# Shaping a nanobody against a bacterial YlxR domain-containing protein

The target was a bacterial YlxR domain-containing protein: MALPNWYRRCIGCGEGRDKRKMLRIVKNKGQAPELDLQQKKPGRGAYVCPNSQCVMLARKKRGLERSFRCSVDDQIYEKLIQQVSAVENRKS

The starting binder was a nanobody (VHH): EVQLVESGGGLVQAGGSLRLFCAASGFTSSKYVMAWLRQAPGKRREWVALIGPLGRANYADSVKDRFTISRDNAKNTVSLQMNSLKPEDTAIYFCARARGMEVDLWGQGTQVTVSS

Computed backbone of the complex, before any changes:
Amino acid sequence: MALPNWYRRCIGCGEGRDKRKMLRIVKNKGQAPELDLQQKKPGRGAYVCPNSQCVMLARKKRGLERSFRCSVDDQIYEKLIQQVSAVENRKS
Amino acid sequence: EVQLVESGGGLVQAGGSLRLFCAASGFTSSKYVMAWLRQAPGKRREWVALIGPLGRANYADSVKDRFTISRDNAKNTVSLQMNSLKPEDTAIYFCARARGMEVDLWGQGTQVTVSS
């Protein structure tokens, strides 16, 4: 029996969690990866925990490149960092 | 021998609490995703809670904020604290181990019955 279809591994820390509690990055053929905040865009998805530690680890490990098996512009990692930093600053 | 043995089931009134235990033997449970599933009469088996090797817990929406999965590595056990129980929580509860993305070991199950 396979693990639940909502269970996804973080491209930063490697541990799984409910995909609805994660940030999704979507990749379509011929298009740059993009942040999918509502998790409704079609395409291949990669997931990261919504915190600076996991996003920075994903960037260090080139987690998006490994997941999508292609080169990835650093701008998407910068967008992820900005997304989680804004949330963390509001909670401080 | 490699096995999982559940305990702690029983009859409880709605609003009550139970704590289930899963004893792992023959392997180190903290190296795996461990899970609780349940099967109500006439229904298919459903996921309840998972706990990863790094200790991150995940819950089905129907039990979120009422159930807590935890791990005691010294005793090689996984437990499920069930609070605010409802009649719809009545089921056989199974402990499970996952290897990769697949369950590869099941316990025998323990019955939980919640009366109104």

The site comprised the target's N-terminal loop, from M1 to W6, and the strands that followed, carrying Y7 and E15 to D18. The binder's CDR3 and nearby framework held the N-terminus, while CDR2 lay across target P4, W6, Y7, E15 and R17. Residues are numbered sequentially along each chain, not by an antibody scheme.

All structures and binding effects described here were predicted by computation, and none was measured. At each step a script mutated the parent, meaning the best design so far, and the variant was compared with that parent.

## CDR2 and the neighboring loops

Step 1 changed V to P at position 33 in CDR1 and G to L at position 52 in CDR2. The old residues only grazed target Y7 and E15, respectively. Predicted affinity fell steeply, and no reliable complex could be modelled. Either a constrained backbone or added bulk might have been responsible.

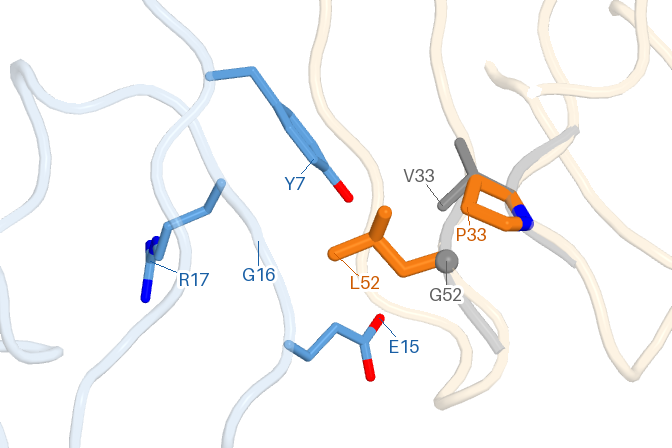
V to P at position 33 and G to L at position 52 are overlaid on the parent's pose, with old side chains gray, new ones orange and target Y7, E15, G16 and R17 blue. Each close-up shows one of several predicted models, with close polar atoms joined by dashes; the text counts only contacts that most of the models share.

Step 2 combined G to K at position 52 with N to Q at position 58. Binder G52 lay beside target E15, while N58 rested against target W6 and R17 and hydrogen-bonded to the backbone of D18. The result was a large fall in predicted affinity, with no convincing binding mode. Both mutations lengthened a CDR2 residue, so crowding was plausible.

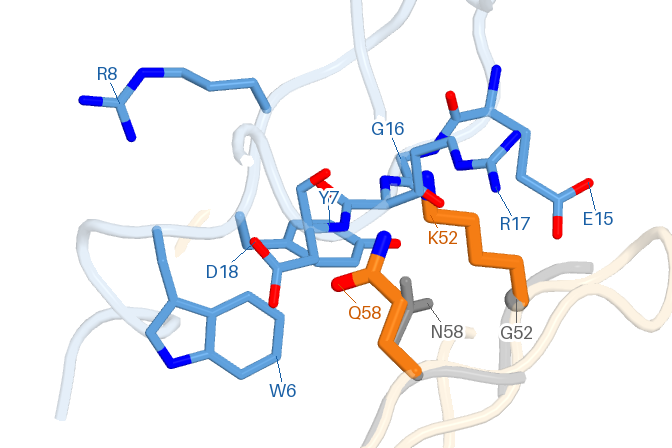
G to K at position 52 and N to Q at position 58 are overlaid on the parent's pose near target W6, E15, R17 and D18.

In step 3, L to Q at position 50 replaced a CDR2 side chain nestled against target P4, W6 and Y7. Predicted affinity fell sharply, and the binder's placement became uncertain. A polar amide probably suited those rings less well than leucine did.

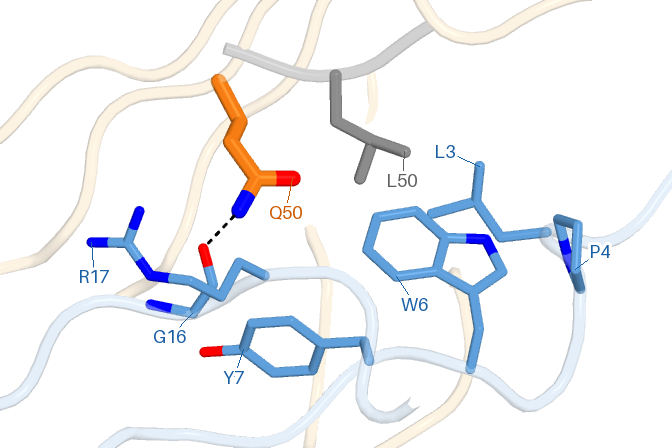
L to Q at position 50 is shown among target L3, P4, W6 and Y7.

Step 4 changed E to Y at position 102 in CDR3. The glutamate touched target A2 and hydrogen-bonded to the backbone of M1 and A2. Predicted affinity fell, and the variant had no dependable pose. The bulky ring may have fitted poorly at the tip of the target chain.

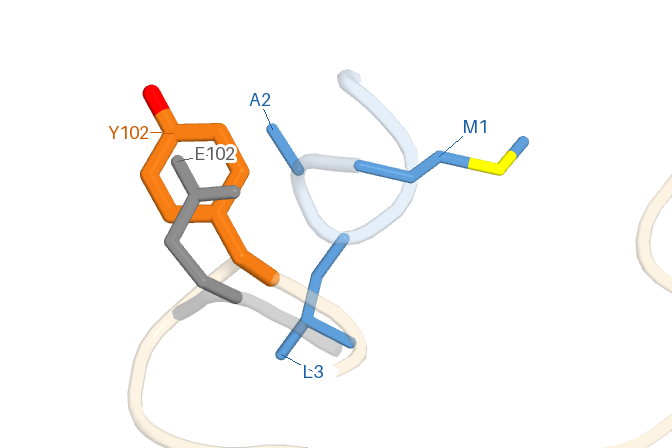
E to Y at position 102 is overlaid on the parent's pose beside target M1, A2 and L3.

Step 5 changed L to Y at position 50, again facing target P4, W6 and Y7. A steep fall in predicted affinity followed, without a credible complex. Although aromatic rings often pack well together, the space occupied by leucine may not have accommodated tyrosine.

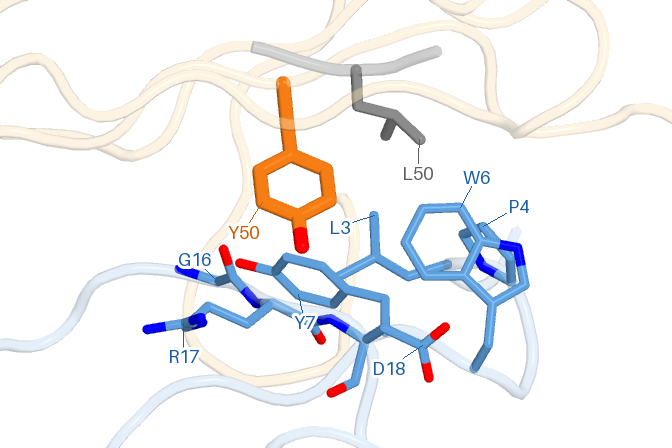
L to Y at position 50 is shown with target P4, W6, Y7 and R17.

Step 6 paired N to H at position 58 with M to L at position 101. Binder N58 contacted target W6, R17 and D18, while M101 in CDR3 touched target L3 and Y7 and shared a backbone hydrogen bond with L3. Predicted affinity rose greatly, and both mutations entered the parent.

Binder H58 now lay against target W6 and Y7 and hydrogen-bonded to the backbone of G16, whereas L101 kept only the Y7 contact. Elsewhere, binder V33 engaged target Y7 and R9, binder P53 met target E15, and binder K64 was no longer near the like-charged target K21. Binder E102 lost its packing with target A2, and V103 its backbone bond with target M1. Histidine's polar ring may have seated CDR2 better, but this step could not separate the two mutations.

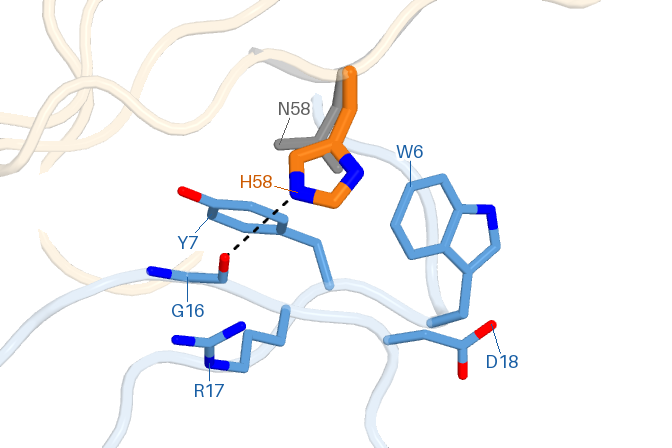
N to H at position 58 is shown near target W6, Y7 and G16, with the old binder overlaid on the new pose.

## The face opposite the target's strands

Step 7 changed K to R at position 31, a CDR1 residue that just reached target R9. Predicted affinity was essentially unchanged, and the parent kept lysine. Arginine made the same marginal contact, consistent with a peripheral position.

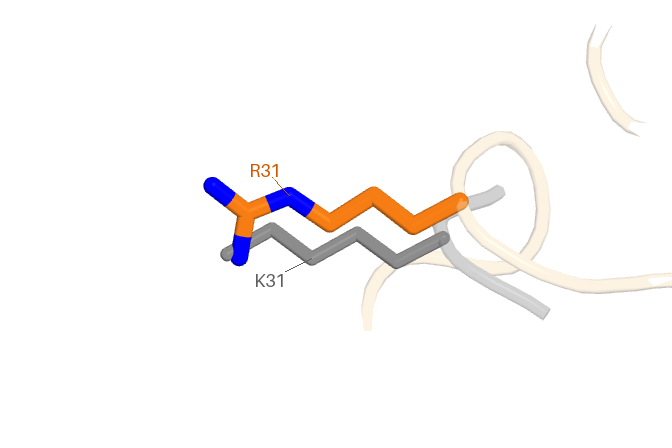
K to R at position 31 is shown with no target residue near enough to draw.

Step 8 changed H to V at position 58, replacing the ring that contacted target W6, Y7 and G16. Predicted affinity fell. Valine still touched W6 and Y7 but could not make the side-chain hydrogen bond to G16. Binder P53 gained contact with target G14, and V103 recovered its bond to target M1, yet these apparently did not make up for losing the larger, polar ring.

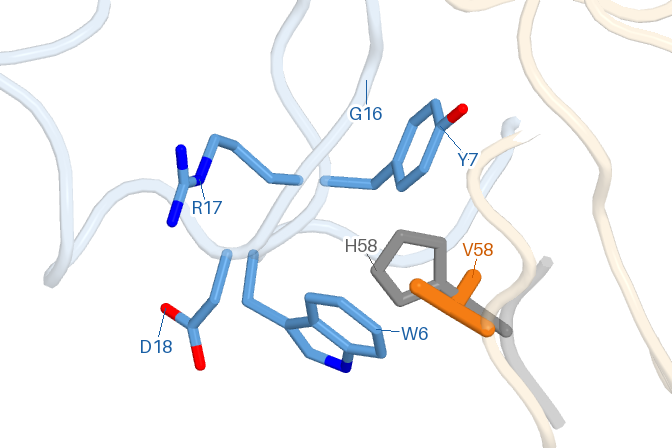
H to V at position 58 is shown beside target W6, Y7 and G16.

In step 9, the mutation was G to R at position 52, where glycine brushed target Y7 and E15. Predicted affinity fell heavily, and no trustworthy pose emerged. Glycine's sparse contacts probably concealed a tight space with little room for a long side chain.

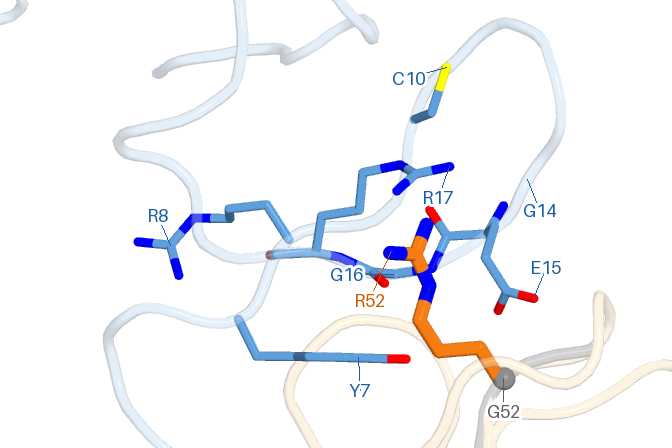
G to R at position 52 is overlaid on the parent's pose near target Y7, R8, E15 and G16.

Step 10 changed I to L at position 51, a CDR2 residue with no consistent target contact. Predicted affinity rose, and leucine was carried forward. It only skimmed target Y7, so direct contacts did not explain the gain.

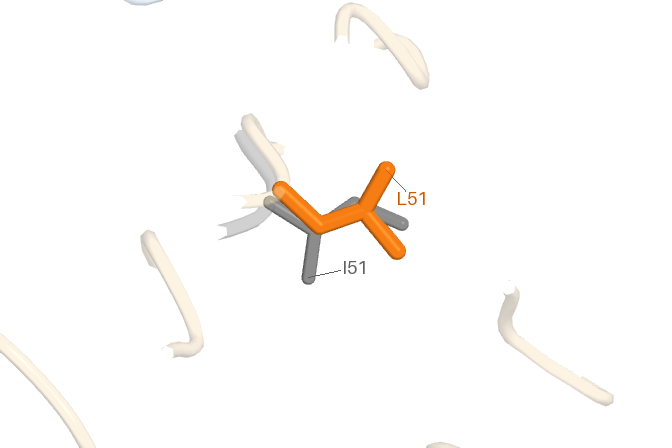
I to L at position 51 is shown with no target residue within drawing range.

Step 11 changed V to P at position 33, where valine now rested on target Y7 and R9. Predicted affinity held steady, and valine stayed. Proline, similarly compact, preserved both contacts. This suggested that position 52 had caused the fall in step 1, although the parents differed.

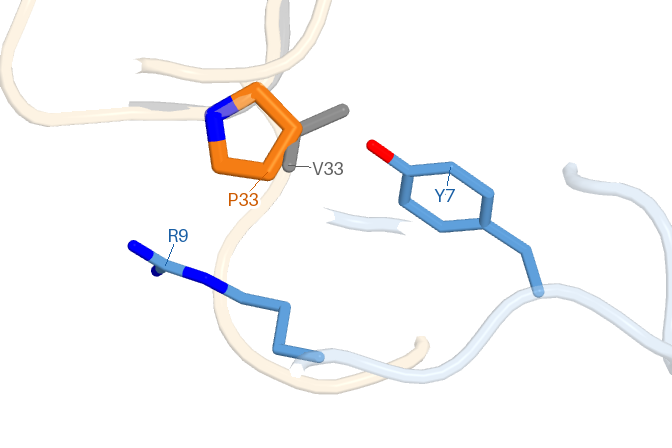
V to P at position 33 is shown against target Y7 and R9.

Step 12 introduced G to K at position 52 by itself, at the glycine bordering target Y7 and E15. The fall in predicted affinity was large, and the binder could not be placed reliably. As with arginine, bulk or the loss of glycine's backbone freedom was the likely cause.

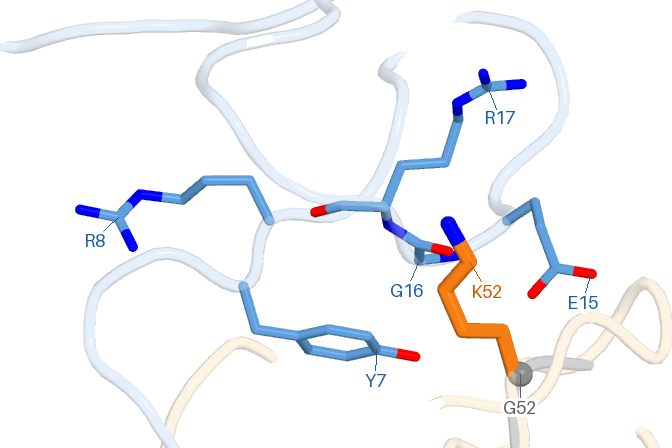
G to K at position 52 is overlaid on the parent's pose near target Y7, R8 and E15.

Step 13 changed L to M at position 101, restoring the original residue. In this parent the leucine leaned on target R8. There was no appreciable change in predicted affinity, so leucine remained. Methionine made the same contact, and the equivalence pointed to H58 as the likelier source of the gain in step 6.

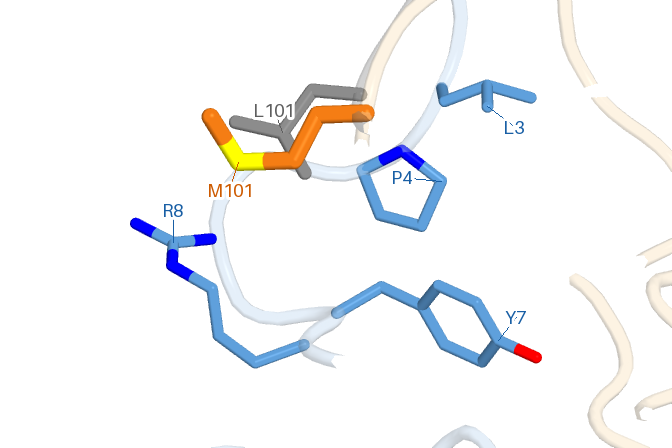
L to M at position 101 is shown with target L3, P4, Y7 and R8.

Step 14 changed P to H at position 53, where the CDR2 proline sat against target E15. Predicted affinity fell sharply, leaving no well-defined complex. Proline may have shaped the turn that let binder residues 54 to 56 present their backbone to E15.

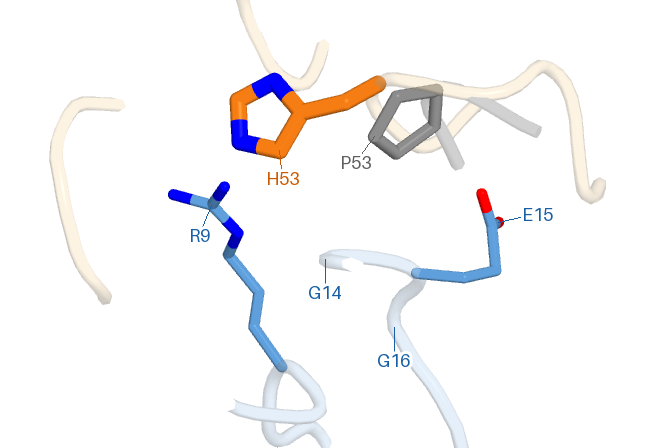
P to H at position 53 is shown near target R9, G14, E15 and G16.

## CDR3 and the target's N-terminus

Step 15 changed V to F at position 103, where valine touched target L3. Predicted affinity rose, and this variant became the parent. Phenylalanine spread across target M1, A2 and L3, and its backbone hydrogen-bonded to that of M1. Binder L37 regained contact with M1, binder A98 with L3, and L101 formed a backbone bond with L3. The broad nonpolar ring probably helped hold the target's terminal residues along CDR3.

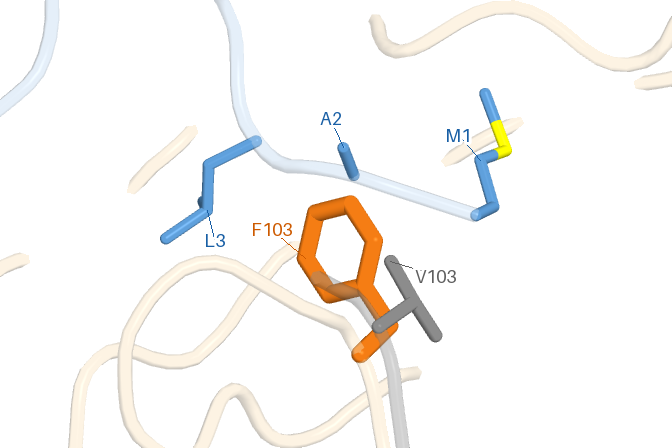
V to F at position 103 is shown beside target M1, A2 and L3.

Step 16 joined V to F at position 33 with A to Y at position 98. The valine contacted target Y7 and R9, and the CDR3 alanine contacted target L3. Predicted affinity fell a long way, and the modelled arrangement was unreliable. Either new ring could have overfilled its space.

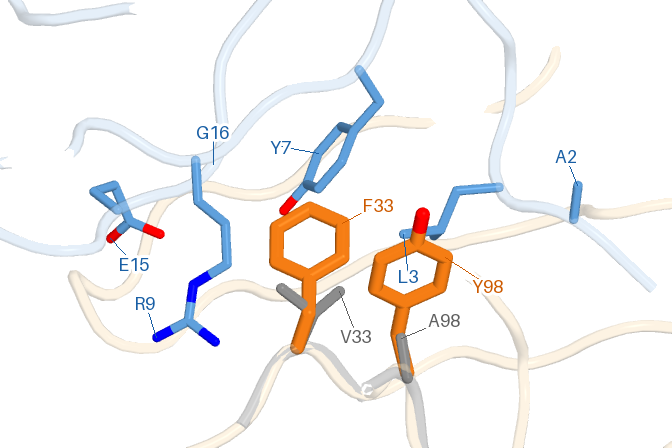
V to F at position 33 and A to Y at position 98 are overlaid on the parent's pose near target L3, Y7 and R9.

In step 17, E to Q at position 102 neutralized a residue lying against target A2. Predicted affinity stayed level, and glutamate was retained. Glutamine kept the contact, suggesting that the negative charge mattered little in this parent.

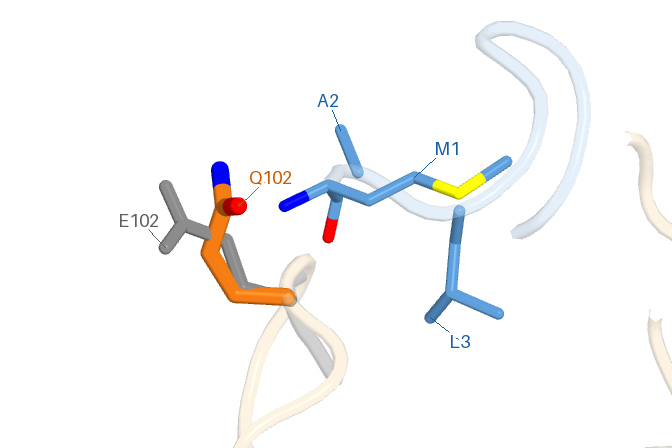
E to Q at position 102 is shown with target M1, A2 and L3.

## The CDR2 turn around target E15

Step 18 combined P to L at position 53 with R to K at position 56. The proline touched target G14 and E15. The arginine bonded to E15 through its backbone and lay against both E15 and the like-charged target R17. Predicted affinity fell steeply.

Leucine contacted target R9 instead, while lysine still touched E15 and stayed near R17 but lacked the backbone bond. Binder G55 also lost its bond to E15, and V33 its contact with R9, although H58 regained a bond to target G16 that had lapsed in the parent. The turn had probably loosened around E15, through either mutation or both.

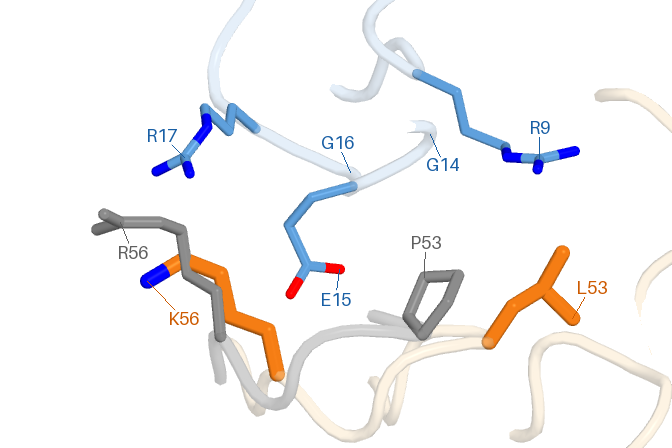
P to L at position 53 and R to K at position 56 are shown near target R9, G14, E15 and R17.

Step 19 changed L to M at position 50 and L to H at position 54. Binder L50 touched target P4 and Y7, while L54 touched target C13 and E15 and bonded to E15 through its backbone. A large fall in predicted affinity resulted.

Methionine added contacts with target L3 and W6. Histidine kept the E15 interactions and traded packing against C13 for a hydrogen bond to its backbone. Binder P53, however, lost contact with target G14 and E15. That loss may have outweighed the additions, but neither mutation was tested alone.

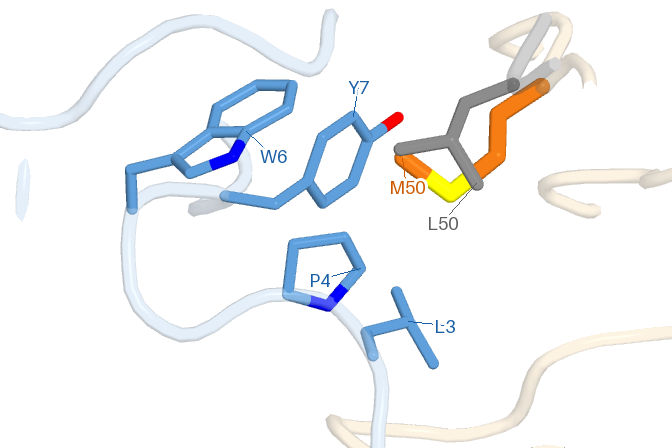
L to M at position 50 is shown among target L3, P4, W6 and Y7.

## The interface as a whole

The best design was the variant from step 15: EVQLVESGGGLVQAGGSLRLFCAASGFTSSKYVMAWLRQAPGKRREWVALLGPLGRAHYADSVKDRFTISRDNAKNTVSLQMNSLKPEDTAIYFCARARGLEFDLWGQGTQVTVSS

It carried I to L at position 51, N to H at position 58, M to L at position 101 and V to F at position 103. Its predicted affinity was far above that of the starting nanobody, and its interface was modelled with confidence.

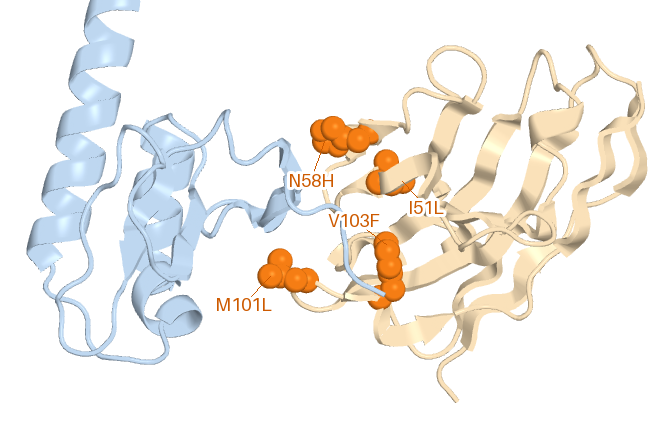
The whole final complex is shown with the target pale blue, the binder pale orange and side chains that differ from the start as orange spheres.

At the target's N-terminus, the predictions favored a nonpolar cradle of binder F103, L37, A98 and W106, with backbone hydrogen bonds from positions 101 and 103. Against target P4, W6 and Y7, they favored leucine at position 50 and histidine at 58, alongside framework W47. Around target E15, they favored an intact CDR2 turn, with G52 and P53 preceding the backbone bonds from residues 54 to 56. Leucine was also preferred at position 51, despite making little contact.

Similar-sized replacements were tolerated at binder positions 31, 33, 101 and 102. The predictions argued against long side chains at 52, glutamine or tyrosine at 50, valine at 58, tyrosine at 102 and bulkier residues in place of P53. They also disfavored paired aromatic rings at 33 and 98, and new contacts that came with a disturbed turn around target E15.